Researcher: The target is a GNAT family acetyltransferase from Lachnospiraceae: MIQRDDILSMEFLKKTEFTGSHQGMRYRLESVSREEGKVLLATVWPEPFNFVTTPEEKKQREEFTFDEDGVTDAVAWMNDRLFEDREQWQDSRRNWDQCLHLEV

The starting nanobody, numbered sequentially like the target, is: QVQLVESGGGSAQPGGSLRLSCAVSGSVNSKANPGWFRQAPGKQRELVARIYGKNGRPNYADSVKGRFTISRDNGWNTVYLQSNSLKPEDSAVYYCNVYQRPDGTIYIEDYWGQGTQVTVSS

Predicted complex (target, then binder):
Amino acid sequence: MIQRDDILSMEFLKKTEFTGSHQGMRYRLESVSREEGKVLLATVWPEPFNFVTTPEEKKQREEFTFDEDGVTDAVAWMNDRLFEDREQWQDSRRNWDQCLHLEV
Amino acid sequence: QVQLVESGGGSAQPGGSLRLSCAVSGSVNSKANPGWFRQAPGKQRELVARIYGKNGRPNYADSVKGRFTISRDNGWNTVYLQSNSLKPEDSAVYYCNVYQRPDGTIYIEDYWGQGTQVTVSS
């Protein structure tokens, strides 16, 4: 499963987004400014490789407090997405692997 | 360490209700993320509901939305799943699960109960 130490510090997250990958699921953590202050926005999507080219309807998002408790909550949420939609993530990984083998 | 013990399972008629309880003991803080999973014979374990953080919103699987309610007591000793309008498809072993990051640590612990059987007659 995804762990807290797979993710960079809050000091890093104040300045830039963090992107990772686990078992066919891509994930992104970033600060977003709201009227009441910053929140932590978590986004998950199936591979392919990049956030921009993935259709918005394949992205799932949730907001958390911008602190260590919020990162913990986001990790729980991301692991639940992995568990809940295993077939989607496995299909994405399989297609990616097939494309790599077929290109040569 | 943390122990989770489920109770409140049993048999129900279609349209009936059961209230599942998860007794939480050990070093669990109020910022933990309690959840309920279920597994029917021959199927993979699936998420039913989870609460994210102390004041976080509950999240539900589509199959149980509007019928099931997850909650916890103020003392954080018990997590509940109120299961209404039960269907034969809800028959499964139900498992309590808790994620937490202990204060002053960089790792997340997850804990599972042993499960309680729910059977809804067809």

Modeller: All structures and binding effects here are computed estimates that only experiments could confirm.

Researcher: The nanobody's Gly53, in CDR2, grazes target Asp73. How does p.Gly53Ser change affinity?

Modeller: It probably leaves it unchanged. Serine also only grazes Asp73, and contacts gained elsewhere may offset those lost. Glycine stays.

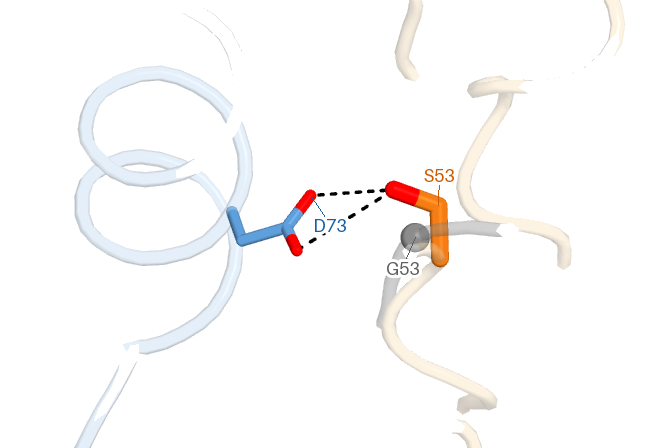
p.Gly53Ser beside target Asp73, with the old side chain gray, the new one orange and target residues blue. Only one of the repeated predictions is pictured each time, with dashes for its possible hydrogen bonds; a bond that most other predictions lack is treated as absent in the text.

Researcher: Arg50 in CDR2 forms a salt bridge with target Asp80. Arg101 in CDR3 pairs with target Asp69 and hydrogen-bonds to Thr72. Would p.Arg50His with p.Arg101Tyr raise or lower binding?

Modeller: Most likely lower it greatly. No reliable binding arrangement emerges. Removing positive charges facing acidic residues is a plausible cause, though neither mutation is isolated.

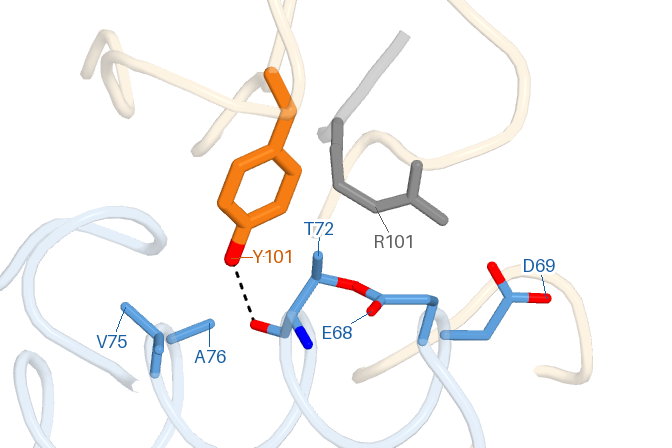
p.Arg101Tyr near target Glu68, Asp69 and Thr72.

Researcher: Tyr52 lies against target Ala76, Trp77 and Asp80, Asn59 brushes target Arg81, and Tyr99 in CDR3 meets target Met1 and Ala76. Is binding diminished with p.Tyr52Pro, p.Asn59His and p.Tyr99Arg?

Modeller: Yes, sharply, in the prediction. The nanobody has no convincing placement, perhaps because it loses the aromatic rings covering the target's helix.

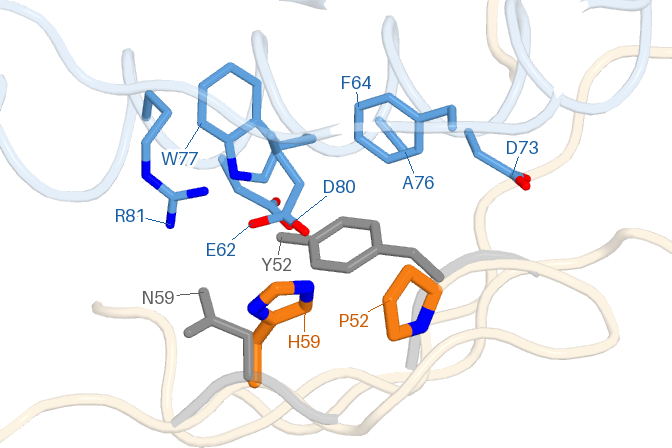
p.Tyr52Pro and p.Asn59His laid onto the earlier design's pose, near target Trp77, Asp80 and Arg81.

Researcher: Ile108 in CDR3 touches target Arg4, Thr72 and Val75, with a backbone hydrogen bond to Gln3. Would skipping p.Ile108Ala mean missing a better binder?

Modeller: Yes, it is predicted to bind better and becomes the best design so far. Alanine only skims target Thr72, but the nanobody shifts and its Arg57 pairs with target Glu62. The smaller side chain may allow a better overall seating.

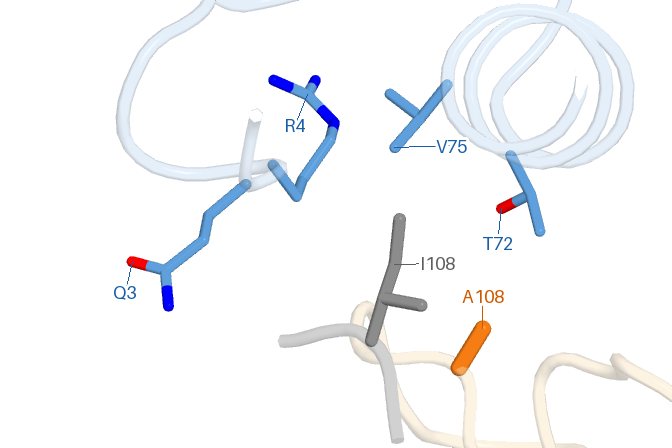
p.Ile108Ala near target Gln3, Arg4, Thr72 and Val75.

Researcher: Tyr52 now also reaches target Phe64 and hydrogen-bonds to Asp80 and Arg81, while Ala108 makes little contact. What do p.Tyr52Trp and p.Ala108Phe do to complex formation?

Modeller: It is predicted to be strongly disfavoured, with no dependable pose. Either larger ring could crowd the interface.

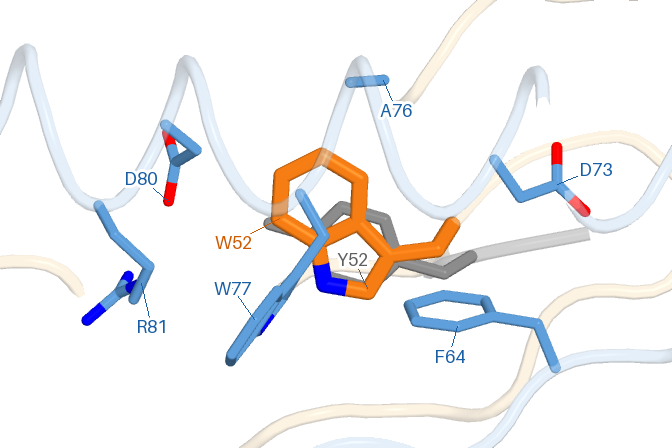
p.Tyr52Trp near target Phe64, Trp77, Asp80 and Arg81.

Researcher: Gly53 still grazes target Asp73, and Tyr107 in CDR3 hydrogen-bonds to target Asp5. Is p.Gly53Ala with p.Tyr107Phe an improvement or a regression?

Modeller: A predicted regression. Phenylalanine still touches target Asp5 but lacks the hydroxyl for that bond. Alanine adds little, and the nanobody's Tyr52 loses packing against target Asp80. Either mutation could be responsible.

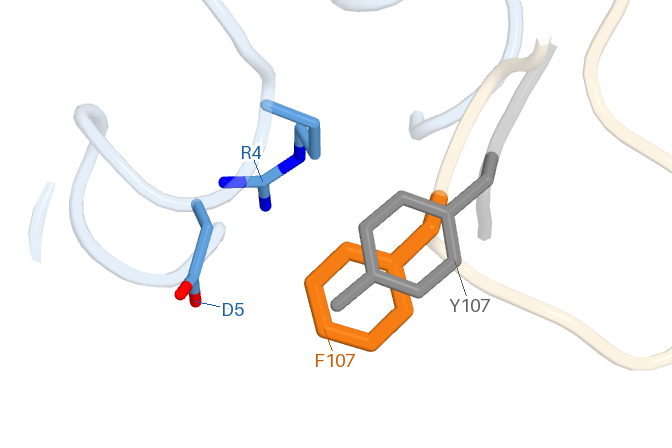
p.Tyr107Phe near target Arg4 and Asp5.

Researcher: With Ala108 in place and Gly53 at the edge of target Asp73, how does p.Gly53Ser affect affinity?

Modeller: This time it probably lowers it. Serine gains no real contact, while the nanobody's Asn33 and Tyr52 lose packing against target Asp73 and Asp80, respectively. The effect seems to depend on the surrounding design.

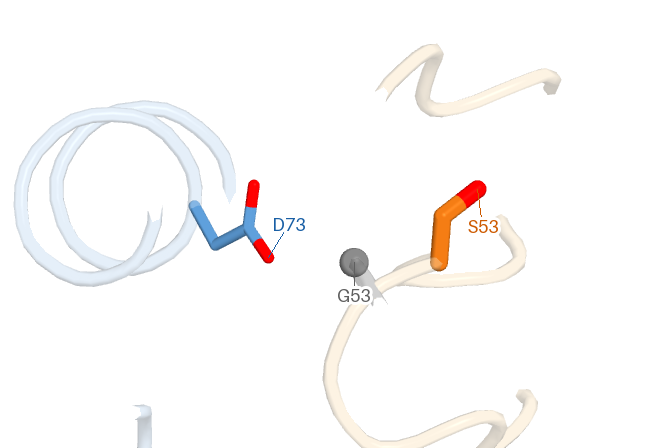
p.Gly53Ser beside target Asp73.

Researcher: Arg101 rests against target Glu68 and Thr72 and pairs with Asp69. Would p.Arg101Asp raise or lower binding?

Modeller: Most likely lower it drastically. No credible pose remains. The mutation puts a negative charge beside acidic target residues, probably turning attraction into repulsion.

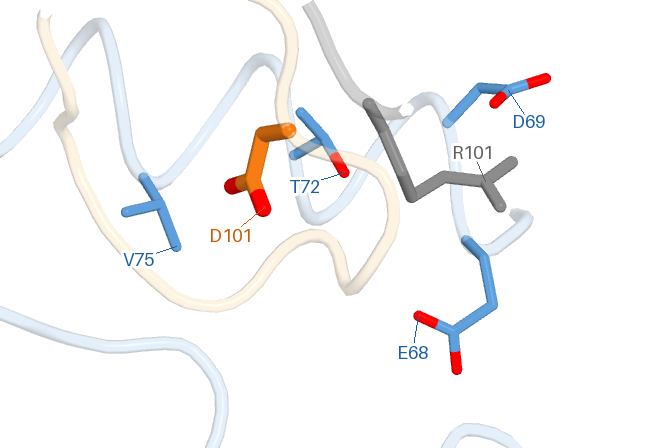
p.Arg101Asp laid onto the earlier design's pose, near target Glu68, Asp69 and Thr72.

Researcher: Gly53 has only its faint contact with target Asp73. Is binding diminished by p.Gly53Arg?

Modeller: Yes, the prediction is weaker, although arginine forms a salt bridge with target Asp73 and a hydrogen bond to Thr65. The nanobody's Asn33 loses packing against that aspartate, but the contacts don't fully explain the decline.

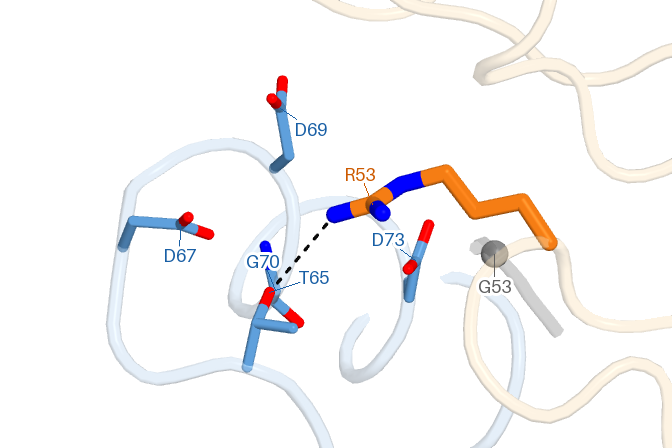
p.Gly53Arg near target Thr65, Asp69 and Asp73.

Researcher: Tyr52 hydrogen-bonds to target Asp80 and Arg81, Gly53 skirts target Asp73, and Tyr107 bonds to target Asp5. Would dropping the combination of p.Tyr52Phe, p.Gly53Ser and p.Tyr107Glu forfeit a better binder?

Modeller: No, it should bind about the same, so it isn't carried forward. Phe52 loses the hydrogen bonds but still lies against target Phe64 and Trp77, suggesting that the ring matters more than its hydroxyl. Ser53 makes no lasting contact, and Glu107 sits unfavourably near target Asp5. New contacts from the nanobody's Leu47 and Lys54 may compensate.

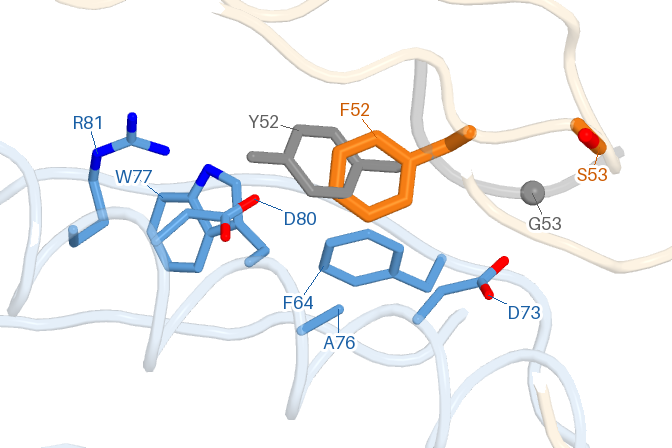
p.Tyr52Phe and p.Gly53Ser near target Phe64, Asp73 and Trp77.

Researcher: Arg101 still pairs with target Asp69. What does p.Arg101Pro do to complex formation?

Modeller: It is predicted to be heavily disfavoured, with no trustworthy placement. Proline may distort CDR3, but every replacement tried here removes the positive charge, the likelier shared cause.

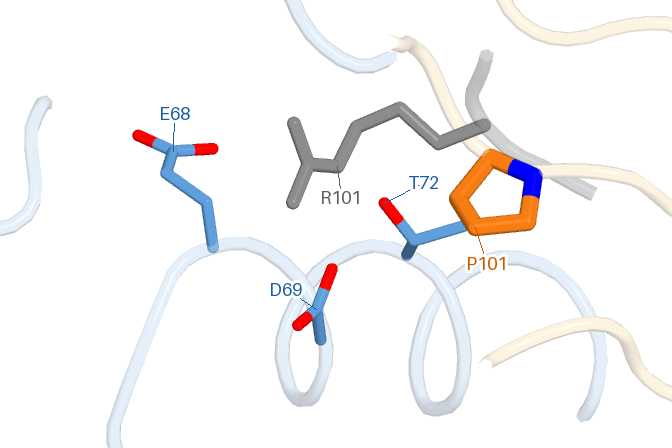
p.Arg101Pro laid onto the earlier design's pose, near target Glu68, Asp69 and Thr72.

Researcher: Pro58 in CDR2 and Asp110 in CDR3 have no stable target contacts, while Tyr107 bonds to target Asp5. Are p.Pro58Ile, p.Tyr107Phe and p.Asp110Tyr together an improvement or a regression?

Modeller: A predicted improvement, giving the best design so far. Tyr110 meets target Met1 and hydrogen-bonds to Asn79. Phe107 stays against target Asp5, and Ile58 makes no lasting contact. Trading an idle negative charge for a ring plausibly suits this acidic surface, though no mutation can be credited alone.

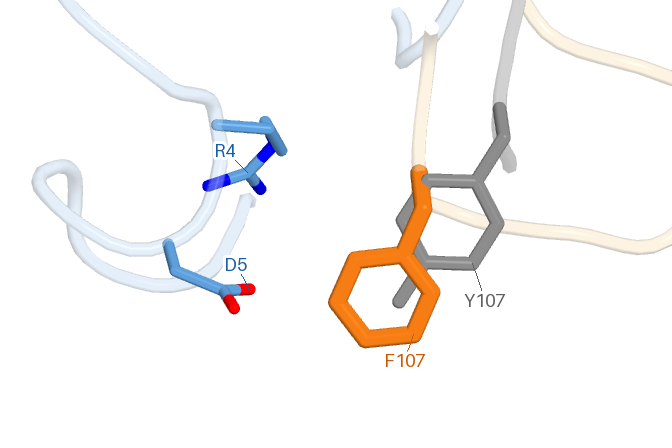
p.Tyr107Phe near target Arg4 and Asp5.

Researcher: Asn33 in CDR1 hydrogen-bonds to target Asp73 and touches Ala76, while Glu109 in CDR3 has no steady partner. How do p.Asn33Ser and p.Glu109Asp change affinity?

Modeller: They probably raise it, and both are carried forward. Ser33 only brushes those target residues, and Asp109 grazes target Met1. The nanobody shifts, bringing its Tyr52 against target Asp73 and its Tyr99 to target Met1 and Asn79. Shorter side chains may let those rings settle better.

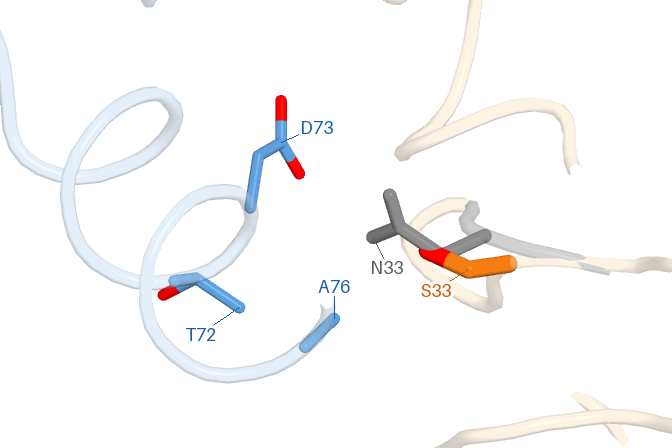
p.Asn33Ser near target Thr72, Asp73 and Ala76.

Researcher: Lys31 in CDR1 forms a salt bridge with target Asp69. Would p.Lys31Gly raise or lower binding?

Modeller: Neither, most likely. Glycine loses the contact, so this salt bridge appears dispensable. Lysine stays.

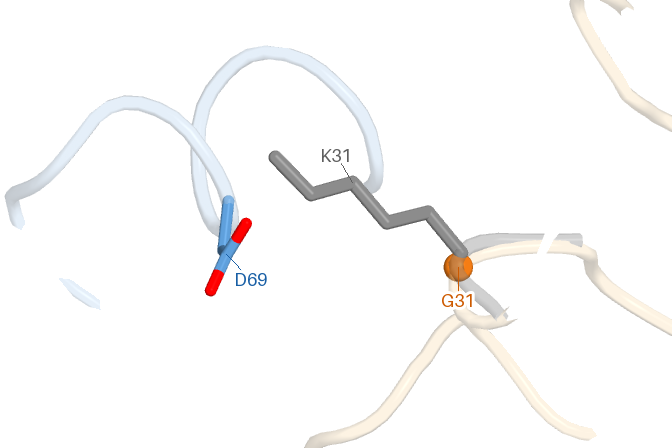
p.Lys31Gly near target Asp69.

Researcher: Arg50 lies against target Asp80 in a salt bridge. Is binding diminished by p.Arg50Lys?

Modeller: No, it is predicted to be about the same. Lysine preserves the salt bridge, suggesting that charge matters more than shape here. Arginine stays.

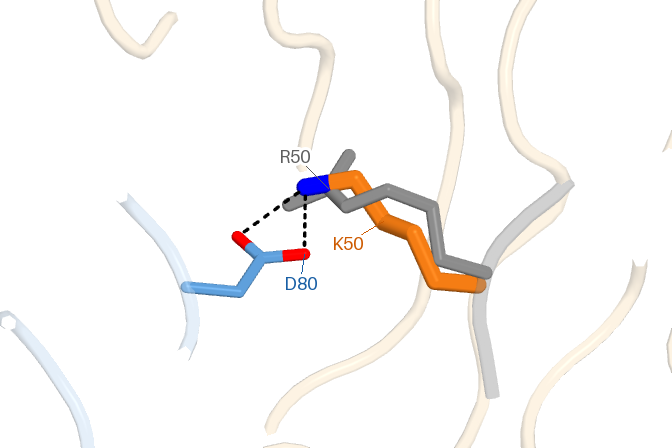
p.Arg50Lys beside target Asp80.

Researcher: Lys31 pairs with target Asp69. Tyr99 contacts target Met1, Ala76 and Asn79, and Tyr110 contacts target Met1, Asn79, Asp80 and Phe83. Would omitting the variant with p.Lys31His, p.Tyr99Val and p.Tyr110Asn mean missing a better binder?

Modeller: No, predicted binding declines. His31 hydrogen-bonds to target Asp69, but the pose shifts, and Val99 and Asn110 scarcely reach the target. Losing the rings' packing and hydrogen bonds is the likely cost.

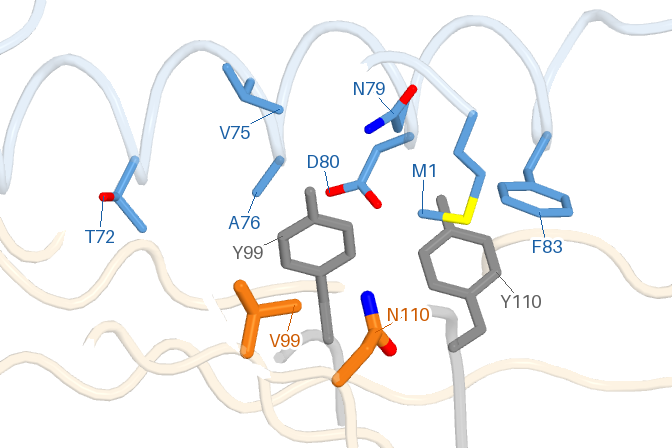
p.Tyr99Val and p.Tyr110Asn near target Met1, Ala76, Asn79 and Phe83.

Researcher: Tyr99 hydrogen-bonds to target Asn79, Phe107 rests on target Gln3, and Ala108 makes a backbone hydrogen bond to that glutamine. What do p.Tyr99Lys, p.Phe107His and p.Ala108Thr do to complex formation?

Modeller: It is predicted to be strongly disfavoured. Lys99 pairs with target Asp73, but His107 and Thr108 let go of target Gln3. The nanobody shifts, and its Tyr110 loses its hydrogen bonds. A new salt bridge apparently cannot repay those losses.

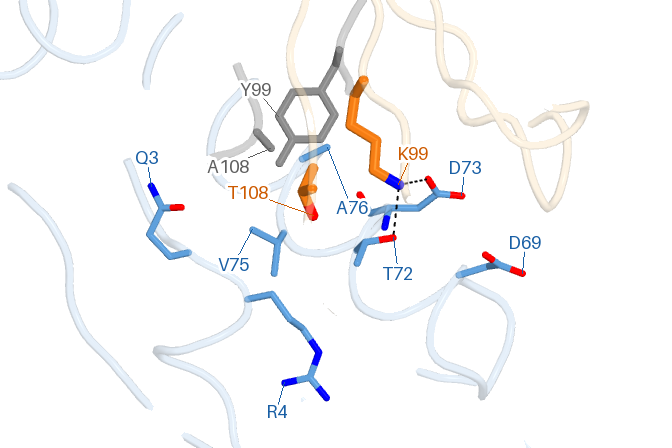
p.Tyr99Lys and p.Ala108Thr near target Gln3, Thr72 and Asp73.

Researcher: Which design is best overall?

Modeller: The one carrying p.Asn33Ser, p.Pro58Ile, p.Tyr107Phe, p.Ile108Ala, p.Glu109Asp and p.Asp110Tyr. It is predicted to bind far better than the start, with moderate confidence in its interface: QVQLVESGGGSAQPGGSLRLSCAVSGSVNSKASPGWFRQAPGKQRELVARIYGKNGRINYADSVKGRFTISRDNGWNTVYLQSNSLKPEDSAVYYCNVYQRPDGTIFADYYWGQGTQVTVSS

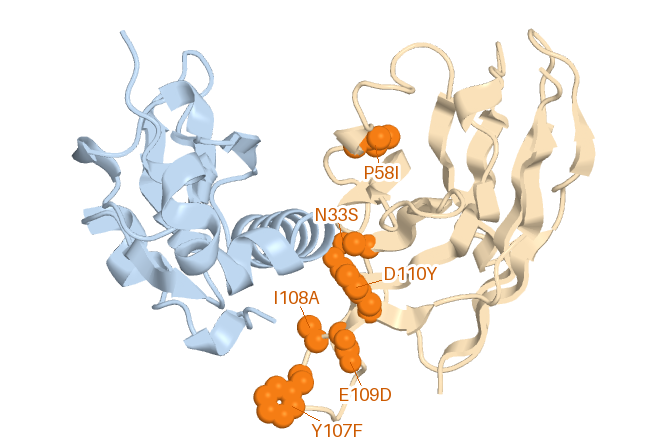
The final complex, with the target pale blue, the nanobody pale orange and side chains differing from the start as orange spheres.

Researcher: What does this target want from a binder?

Modeller: The predictions favour aromatic rings against its helix, supported by well-placed positive charges. On the nanobody, Tyr52 covers target Ala76 and Trp77, while Tyr99 and Tyr110 engage target Met1 and Asn79. Framework residues Phe37, Arg45 and Trp112 surround target Phe83.

They favour arginine or lysine at nanobody position 50, facing target Asp80, and Arg57 reaches target Glu62. They also favour keeping Arg101, although it has no clear contact in the final pose, whereas Lys31 appears optional. Small side chains suit position 108 and possibly 33, and nothing tried beats glycine at 53.

They disfavour acid or proline at 101, and combinations that remove the tyrosine rings or enlarge positions 52 and 108. An extra salt bridge alone does not ensure better predicted binding.